The target is a type II toxin-antitoxin system PemK/MazF family toxin from Bacilli.

Target sequence: MKVSKGEVFNCVIGENLGHEQCDTRPVVVISSSFINCRTSTILVAPLSTNVVKKTIIKNGREREVLRFSTQVLLRPNEYNFLSAESVVKLDQLKTVSKDRLLAKLGNLDISTIKFLDKKICQYLDIE

Starting antibody Fv, numbered sequentially along each chain: VH: QVQLVQSGAEVKKPGSSVKVSCKASGYTSDRAIVSWVRQAPGQGLEWIGGILIIADLINYNAKFQGRVTITVDKSTTTAYMELSSLRSEDTAVYFCARIDFGEEREENEVWGQGTTVTVSS VL: DIQMTQSPSSLSASVGDRVTITCKASQSIFFNLAWYQQKPGKAPKFLIYAISNRASGVPDRFSGSGSGTDFTLTISSLQPEDFATYFCQQRTKSPWTFGQGTKLEIK

The predicted pose of the binder on its target:
């Protein structure tokens, strides 16, 4: 199965201890396409529809921004596979088997992928 | 097109077991989920469990944990659901459903015809 | 377990009517919502997956919408063959729970 960076899949996530309950949620492929084709596991970031915002004052005007700097907002008018505003949770990166990937939901555009990479670098204090 | 054919109706005594088969024909792949659902007379739909075939990842509804076993024979493309320690409230129509995941956002889902299991003393 | 609550439990309507059935999840289920149609004595028929995608062969009078926890199935112009029981299902968390059903009857 070919898996590329920036692709979004529905994915079975959960602990594999006995018969524990598993969650299925969208994930963004973070690991490089080159590495992905050579391994059975990939690095992903989960999406969530639990979007938490806060109000700040910028240029004398109230603005809503994401509460957490480790999240990236995705909008349904930008990505037709989304039914609601969603966030990519970069503080919850996970390694998963490719066998846990279900339907491919879509692709992030290149500018969004680069923005995710920048956010990951900031989170890891690289730059 | 994938079609699912289930095994025939069964009449069972309390305390016994039943094993329902669900054979897929047509194009099949391991990137699929087989789900088992039952419907008691006049009632709604109740999920029993399912298997993601390629990952051999099995999940059961906790209500049936310890009494149900789901297996797949890949060589015959047949899924099985075995329910043990049968009670009268297990009387229902048992369905299998197969979800195949396409290359894009497509999901193709087909259902078997159902298997009536009657548990009577 | 995630509870799926449908409204209404039953509905009477005439051919040509616009019908709306709602489904509410007890917690967020992302995209993992399906709708089924079931006629007496038959297996459920796959109608809608991932909230709004029609399954193959489903007429375009059927549409799905929603977000978060609130979802809707709409039939834009009811036909005689649409009288059936409708179920929603979540596929986010095991067990994959169904709504209790909405019986759509001819008025």
């Amino acid at each position: 199965m070919k898996v590329s960076k920036g692709e979004v899949f529905n994915c079975v996530i959960g602990e594999n201890l006995g018969h524990e309950q598993c969650d299925t949620r969208p994930v963004v492929v973070i690991s490089s396409s080159f590495i992905n084709c050579r391994t059975s596991t990939i690095l992903v970031a989960p999406l969530s529809t639990n979007v938490v915002k806060k109000t700040i004052i910028k240029n004398g005007r109230e603005r809503e921004v994401l509460r957490f700097s480790t999240q990236v907002l995705l909008r349904p008018n930008e990505y037709n596979f989304l039914s609601a505003e969603s966030v990519v949770k970069l503080d919850q990166l996970k390694t998963v088997s490719k066998d846990r990937l279900l339907a491919k939901l879509g692709n992030l555009d290149i500018s969004t992928i680069k923005f995710l990479d920048k956010k990951i670098c900031q989170y890891l204090d690289i730059e | 097109q994938v079609q699912l054919v289930q095994s025939g109706a069964e009449v069972k005594k309390p305390g016994s077991s039943v094993k329902v088969s669900c054979k897929a024909s047509g194009y099949t792949s391991d990137r699929a989920i087989v789900s088992w659902v039952r419907q008691a007379p006049g009632q709604g739909l109740e999920w029993i469990g399912g298997i993601l075939i390629i990952a051999d990842l099995i999940n059961y509804n906790a209500k049936f944990q310890g009494r149900v076993t789901i297996t797949v024979d890949k060589s015959t493309t047949t899924a099985y659901m075995e329910l043990s320690s049968l009670r009268s409230e297990d009387t229902a129509v048992y369905f299998c459903a197969r979800i195949d995941f396409g290359e894009e956002r497509e999901e193709n889902e087909v259902w078997g015809q159902g298997t009536t299991v009657t548990v009577s003393s | 377990d995630i509870q799926m609550t449908q409204s209404p439990s039953s509905l009477s309507a005439s051919v040509g009517d616009r019908v709306t059935i709602t489904c509410k999840a007890s917690q967020s289920i992302f995209f993992n919502l399906a709708w089924y149609q079931q006629k007496p004595g038959k297996a459920p028929k796959f109608l809608i997956y991932a909230i709004s995608n029609r399954a193959s062969g489903v007429p375009d009078r059927f549409s799905g919408s929603g977000s978060g926890t609130d979802f809707t199935l709409t039939i834009s112009s009811l036909q005689p063959e649409d009288f059936a029981t409708y179920f929603c299902q979540q596929r986010t968390k095991s067990p994959w729970t169904f709504g209790q059903g909405t019986k759509l009857e001819i008025k």

All structures and binding effects here are computed predictions, not measurements.

Do heavy-chain N59→W and light-chain T92→S together raise binding? They are predicted to, and this variant becomes the template, the design that further mutations build on. Heavy-chain N59 only grazes target E20 and C22, whereas the broad tryptophan ring rests against both. Light-chain S92 keeps the backbone pairing with target T24 and adds a side-chain hydrogen bond to that backbone. Either mutation could account for the gain.

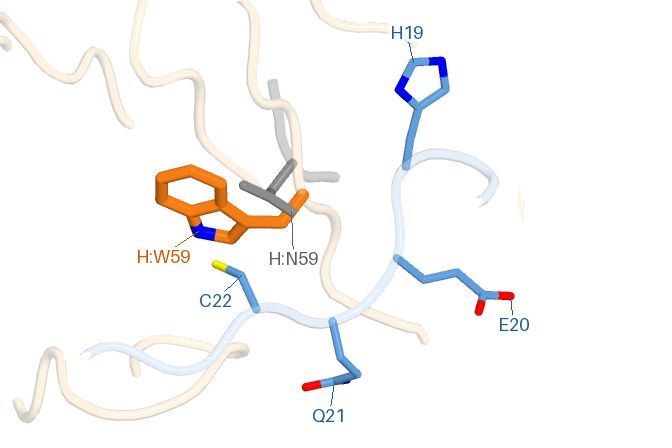
Heavy-chain N59→W beside target H19, E20, Q21 and C22, with the old side chain gray, the new one orange and target residues blue. Only one of the repeated predictions is pictured each time, with dashes for its possible hydrogen bonds; only those that persist from model to model count as bonds in the text.

Should the combination of heavy-chain A55→K with light-chain R91→F and S94→W be avoided? Yes, predicted binding drops, so the template stands. Light-chain S94 hydrogen-bonds to target Q21 and C22, while tryptophan only leans on C22. The other mutated positions keep their contacts, but heavy-chain L52 and L57 lose target L102 and R100, respectively. These losses may contribute, though no single mutation can be blamed.

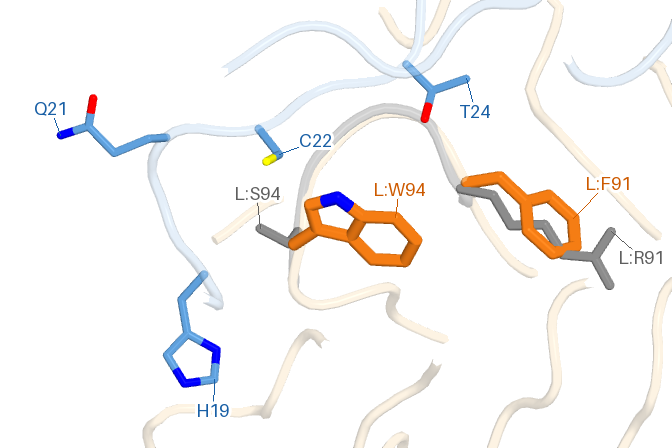
Light-chain S94→W and R91→F with target H19, Q21, C22 and T24.

What happens to binding in the light-chain F30→W variant? It likely stays put, and the template keeps phenylalanine. Both rings lie against target R25, P26, L47, S48 and T49, so the larger one seems to add little. A few hydrogen bonds disappear, including one to target S83, without evident cost.

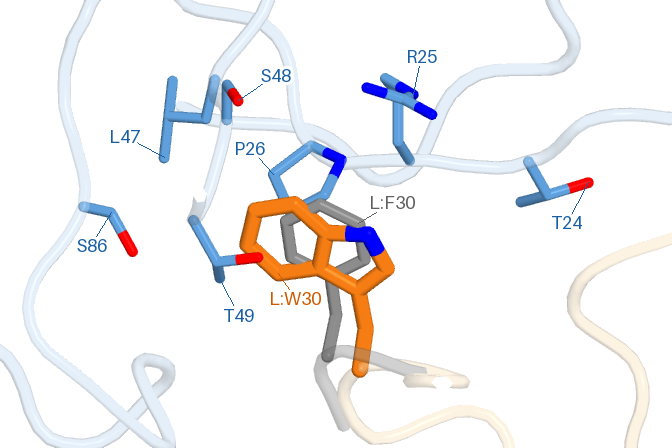
Light-chain F30→W among target R25, P26, L47, S48 and T49.

What does light-chain N32→D do to binding? It strengthens predicted binding and enters the template. Asparagine hydrogen-bonds to target N10 and the backbone of T24, while aspartate hardly reaches N10, so the local contacts do not explain the gain. Contacts do form elsewhere, including heavy-chain L52 with target V12 and heavy-chain F101 with target A103, suggesting that the interface settles differently.

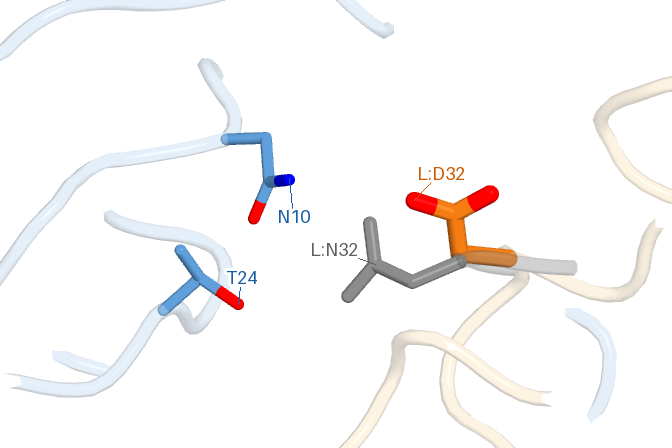
Light-chain N32→D near target N10 and T24.

Do heavy-chain I33→L, W59→N and R105→I weaken binding? Yes, modelled binding falls sharply, and none is kept. Leucine at 33 loses steady contact with target L102, and isoleucine at 105 only skims target L105, where arginine sat closely. Asparagine at 59 trades ring contact with target V12 and C22 for a hydrogen bond to the C22 backbone. Poorer packing at all three sites is a plausible cause.

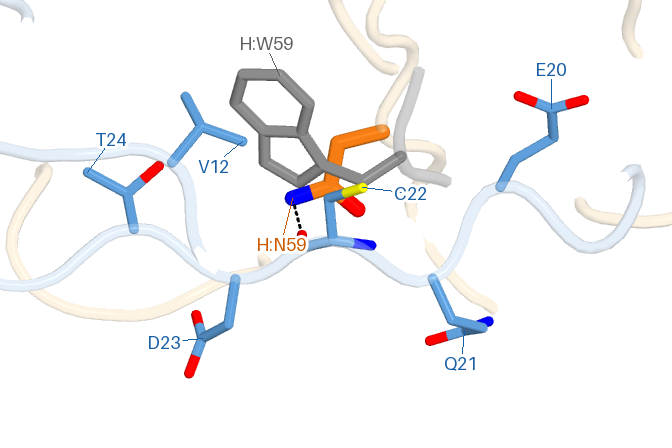
Heavy-chain W59→N with target V12 and the stretch from E20 to T24.

Is binding compromised by heavy-chain I58→M and W59→Y with light-chain F31→S? Yes, the predicted loss is large, and the template is unchanged. Light-chain F31 covers target N10, P26 and L105, whereas the small serine just hydrogen-bonds to the backbone of target F81. Heavy-chain M58 loses a backbone hydrogen bond to target N16, and heavy-chain Y59 keeps target V12 but exchanges C22 for a hydrogen bond to T24. The new polar contacts apparently cannot replace what is lost.

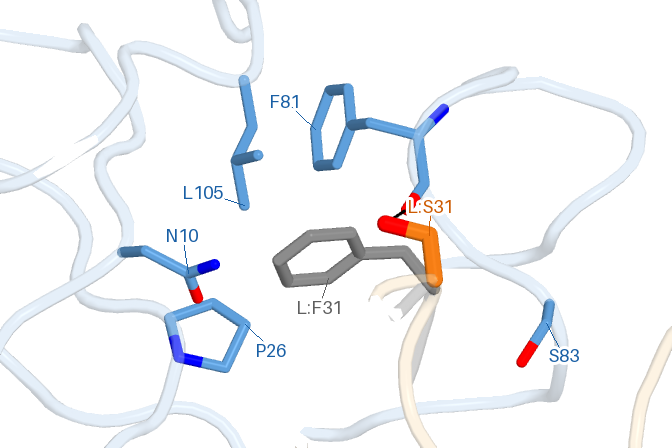
Light-chain F31→S with target N10, P26, F81, S83 and L105.

Does heavy-chain L57→V with light-chain F31→Y and S94→I raise binding? It does in the prediction, and all three join the template. Tyrosine preserves the ring's contacts with target N10, P26 and L105 and adds a hydrogen bond to N10. Valine keeps target V12 and meets C22 in place of R100, while light-chain I94 gives up a backbone hydrogen bond to target D23. Adding a polar contact without sacrificing the ring may help, but tyrosine is not tested alone.

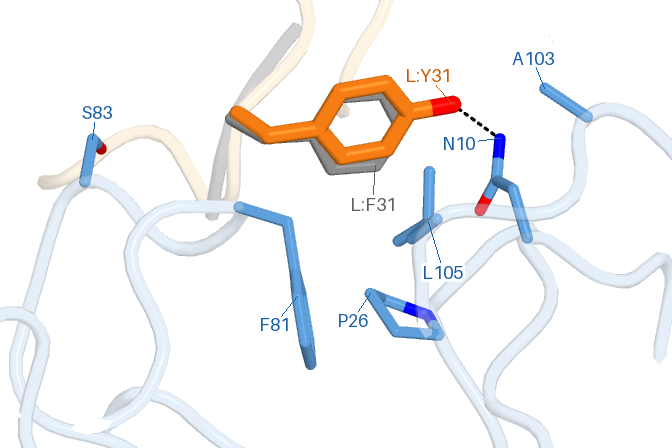
Light-chain F31→Y amid target N10, P26, F81, S83, A103 and L105.

Should heavy-chain V57→L with light-chain Y31→Q and D32→N be avoided? No, the set boosts computed binding and becomes the template. Glutamine loses target P26 but still hydrogen-bonds to N10 and touches L105. The restored asparagine, whose amide can both donate and accept hydrogen bonds, again engages target N10 and the T24 backbone. Leucine meets target N16 instead of V12 and C22. Since light-chain N32→D helps alone in an earlier template, either the preference there depends on its neighbors or the other mutations outweigh the reversal.

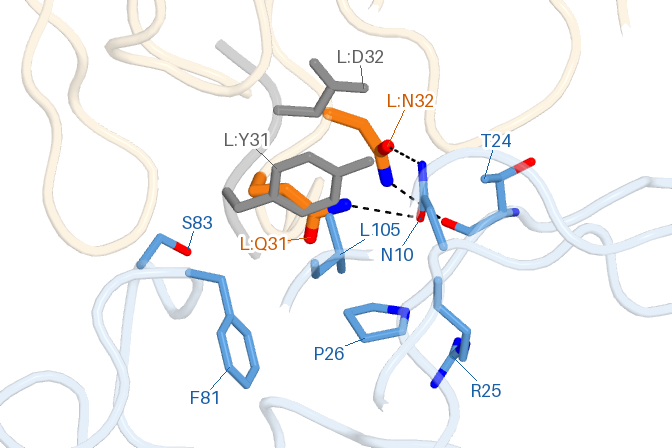
Light-chain Y31→Q and D32→N with target residues including N10, T24, P26 and L105.

What happens to binding with heavy-chain R31→I and R105→Y plus light-chain S92→Y? It likely goes far down, and the variant is set aside. It cannot be placed reliably on the target, so only the old contacts offer clues. Heavy-chain R31 hydrogen-bonds to the backbone of target L101 and L102, heavy-chain R105 to target N80 and the L105 backbone, and light-chain S92 to the backbone of target T24. The replacements may be unable to reproduce this network.

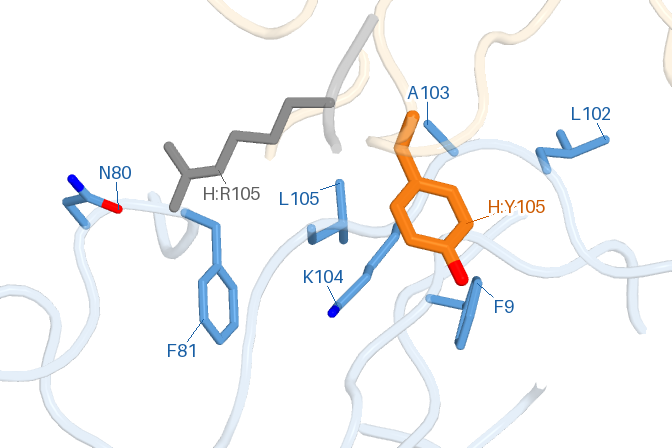
Heavy-chain R105→Y laid onto the template's pose, near target F9, N80, F81 and L102 to L105.

What does light-chain I51→L do to binding? Nothing notable; predicted binding holds steady, and isoleucine stays. Both side chains rest on target S83, suggesting that this spot tolerates different branching in a nonpolar residue of the same size.

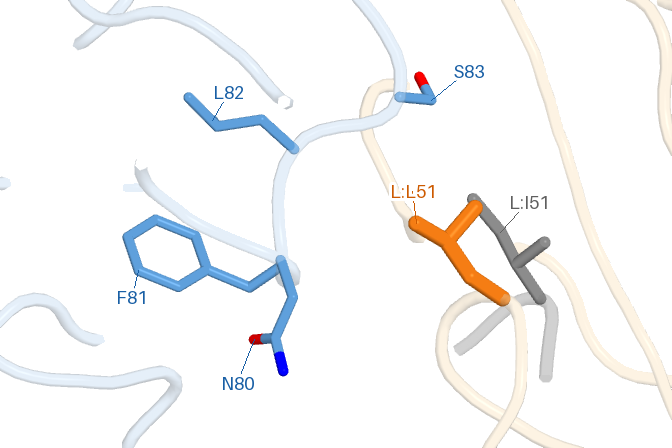
Light-chain I51→L beside target N80, F81, L82 and S83.

Does heavy-chain F101→Y with light-chain F30→M and N32→D weaken binding? Yes, it is predicted to do so greatly, and the template stands. Flexible methionine misses target R25, which the ring reaches. Tyrosine retains target L102 and A103, and aspartate still hydrogen-bonds to target N10 and T24. Elsewhere, heavy-chain R31 and R105 lose hydrogen bonds to the backbone of target L102 and L105, respectively. These modest shifts do not clearly explain so large a drop.

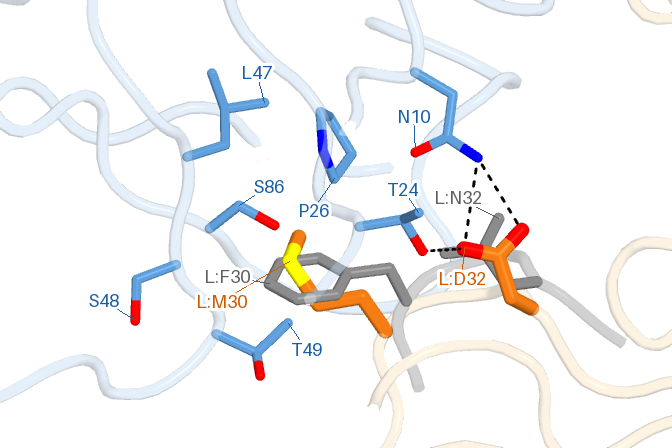
Light-chain F30→M and N32→D with target N10, T24, P26 and L47 to T49.

Do heavy-chain I54→L and F101→K with light-chain Q31→D compromise binding? Yes, expected binding is severely compromised, and none is carried forward. No dependable structure emerges for this complex. In the template, heavy-chain I54 touches target D99, heavy-chain F101 covers target L102 and A103, and light-chain Q31 meets target N10 and L105. Placing charges beside the target's leucines could be costly, because charged groups resist losing their surrounding water.

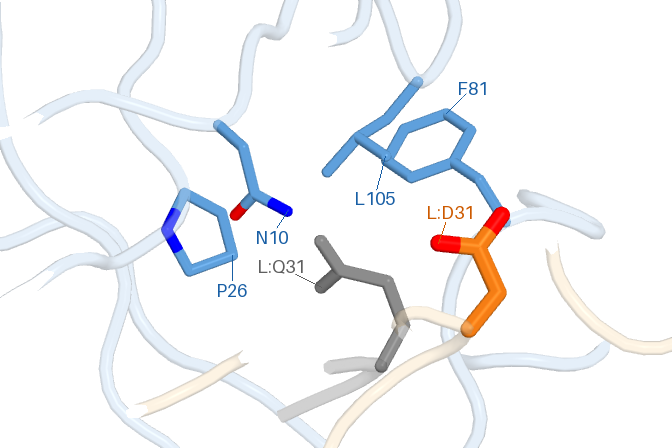
Light-chain Q31→D with target N10, P26, F81 and L105.

Does heavy-chain E104→W raise binding? It doesn't; predicted binding is flat, and glutamate remains. A salt bridge to target K104 gives way to ring packing and a backbone hydrogen bond with the same lysine. Lysine offers both a charged tip and a nonpolar stem, and the two ways of engaging it appear comparable here.

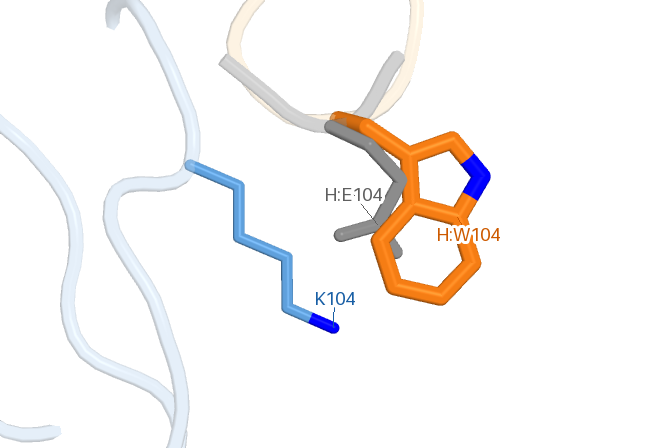
Heavy-chain E104→W next to target K104.

Should the combination of heavy-chain A55→T, F101→I and E104→L be avoided? Yes, computed binding drops steeply, so the template is retained. Threonine still meets target D99, but isoleucine holds only target L102, where phenylalanine also reaches A103. Leucine forfeits the salt bridge to target K104 and, unlike tryptophan, makes no lasting contact in return. A looser hold on this stretch may explain the drop, although the mutations cannot be separated.

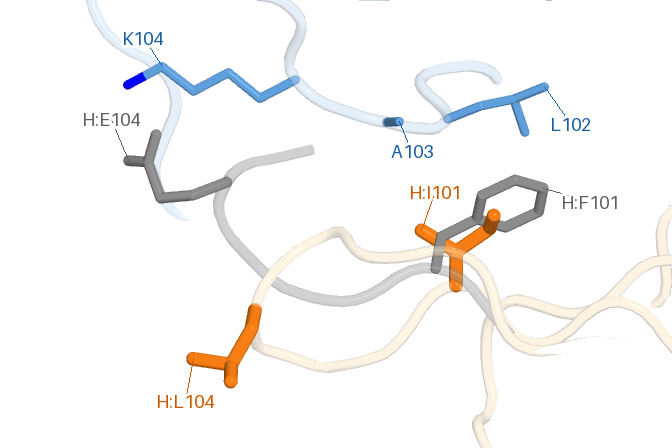
Heavy-chain F101→I and E104→L with target L102, A103 and K104.

The best design overall carries heavy-chain N59→W and light-chain F31→Q, T92→S and S94→I. It is predicted to bind far better than the starting antibody, with a confidently modelled interface.

Final sequence: VH: QVQLVQSGAEVKKPGSSVKVSCKASGYTSDRAIVSWVRQAPGQGLEWIGGILIIADLIWYNAKFQGRVTITVDKSTTTAYMELSSLRSEDTAVYFCARIDFGEEREENEVWGQGTTVTVSS VL: DIQMTQSPSSLSASVGDRVTITCKASQSIFQNLAWYQQKPGKAPKFLIYAISNRASGVPDRFSGSGSGTDFTLTISSLQPEDFATYFCQQRSKIPWTFGQGTKLEIK

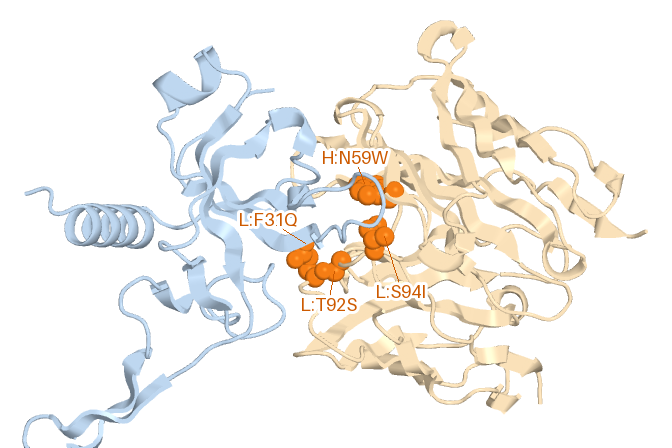
The whole final complex, with the target pale blue, the binder pale orange and side chains that differ from the start as orange spheres.

On the heavy chain, the predictions favor nonpolar cover for target L102 and A103, supplied by I33, L52 and F101, and a large ring at 59 against target V12 and C22. The best design also keeps heavy-chain R31 and R105, whose long side chains donate hydrogen bonds to the target backbone. Heavy-chain 104 can engage target K104 with either glutamate or tryptophan.

On the light chain, they favor an aromatic residue at 30 against target R25, P26 and L47 to T49, with no advantage for tryptophan over phenylalanine. Position 31 does well with glutamine or tyrosine, which both reach target L105 and hydrogen-bond to target N10. Position 32 takes asparagine or aspartate depending on context, serine at 92 pairs with the backbone of target T24, and isoleucine at 94 rests on target C22.

The predictions disfavor combinations that shrink heavy-chain W59, replace heavy-chain F101 or the interface arginines, or put serine or aspartate at light-chain 31. Each of those warnings comes from variants with several mutations, so it applies more firmly to the combination than to any one residue.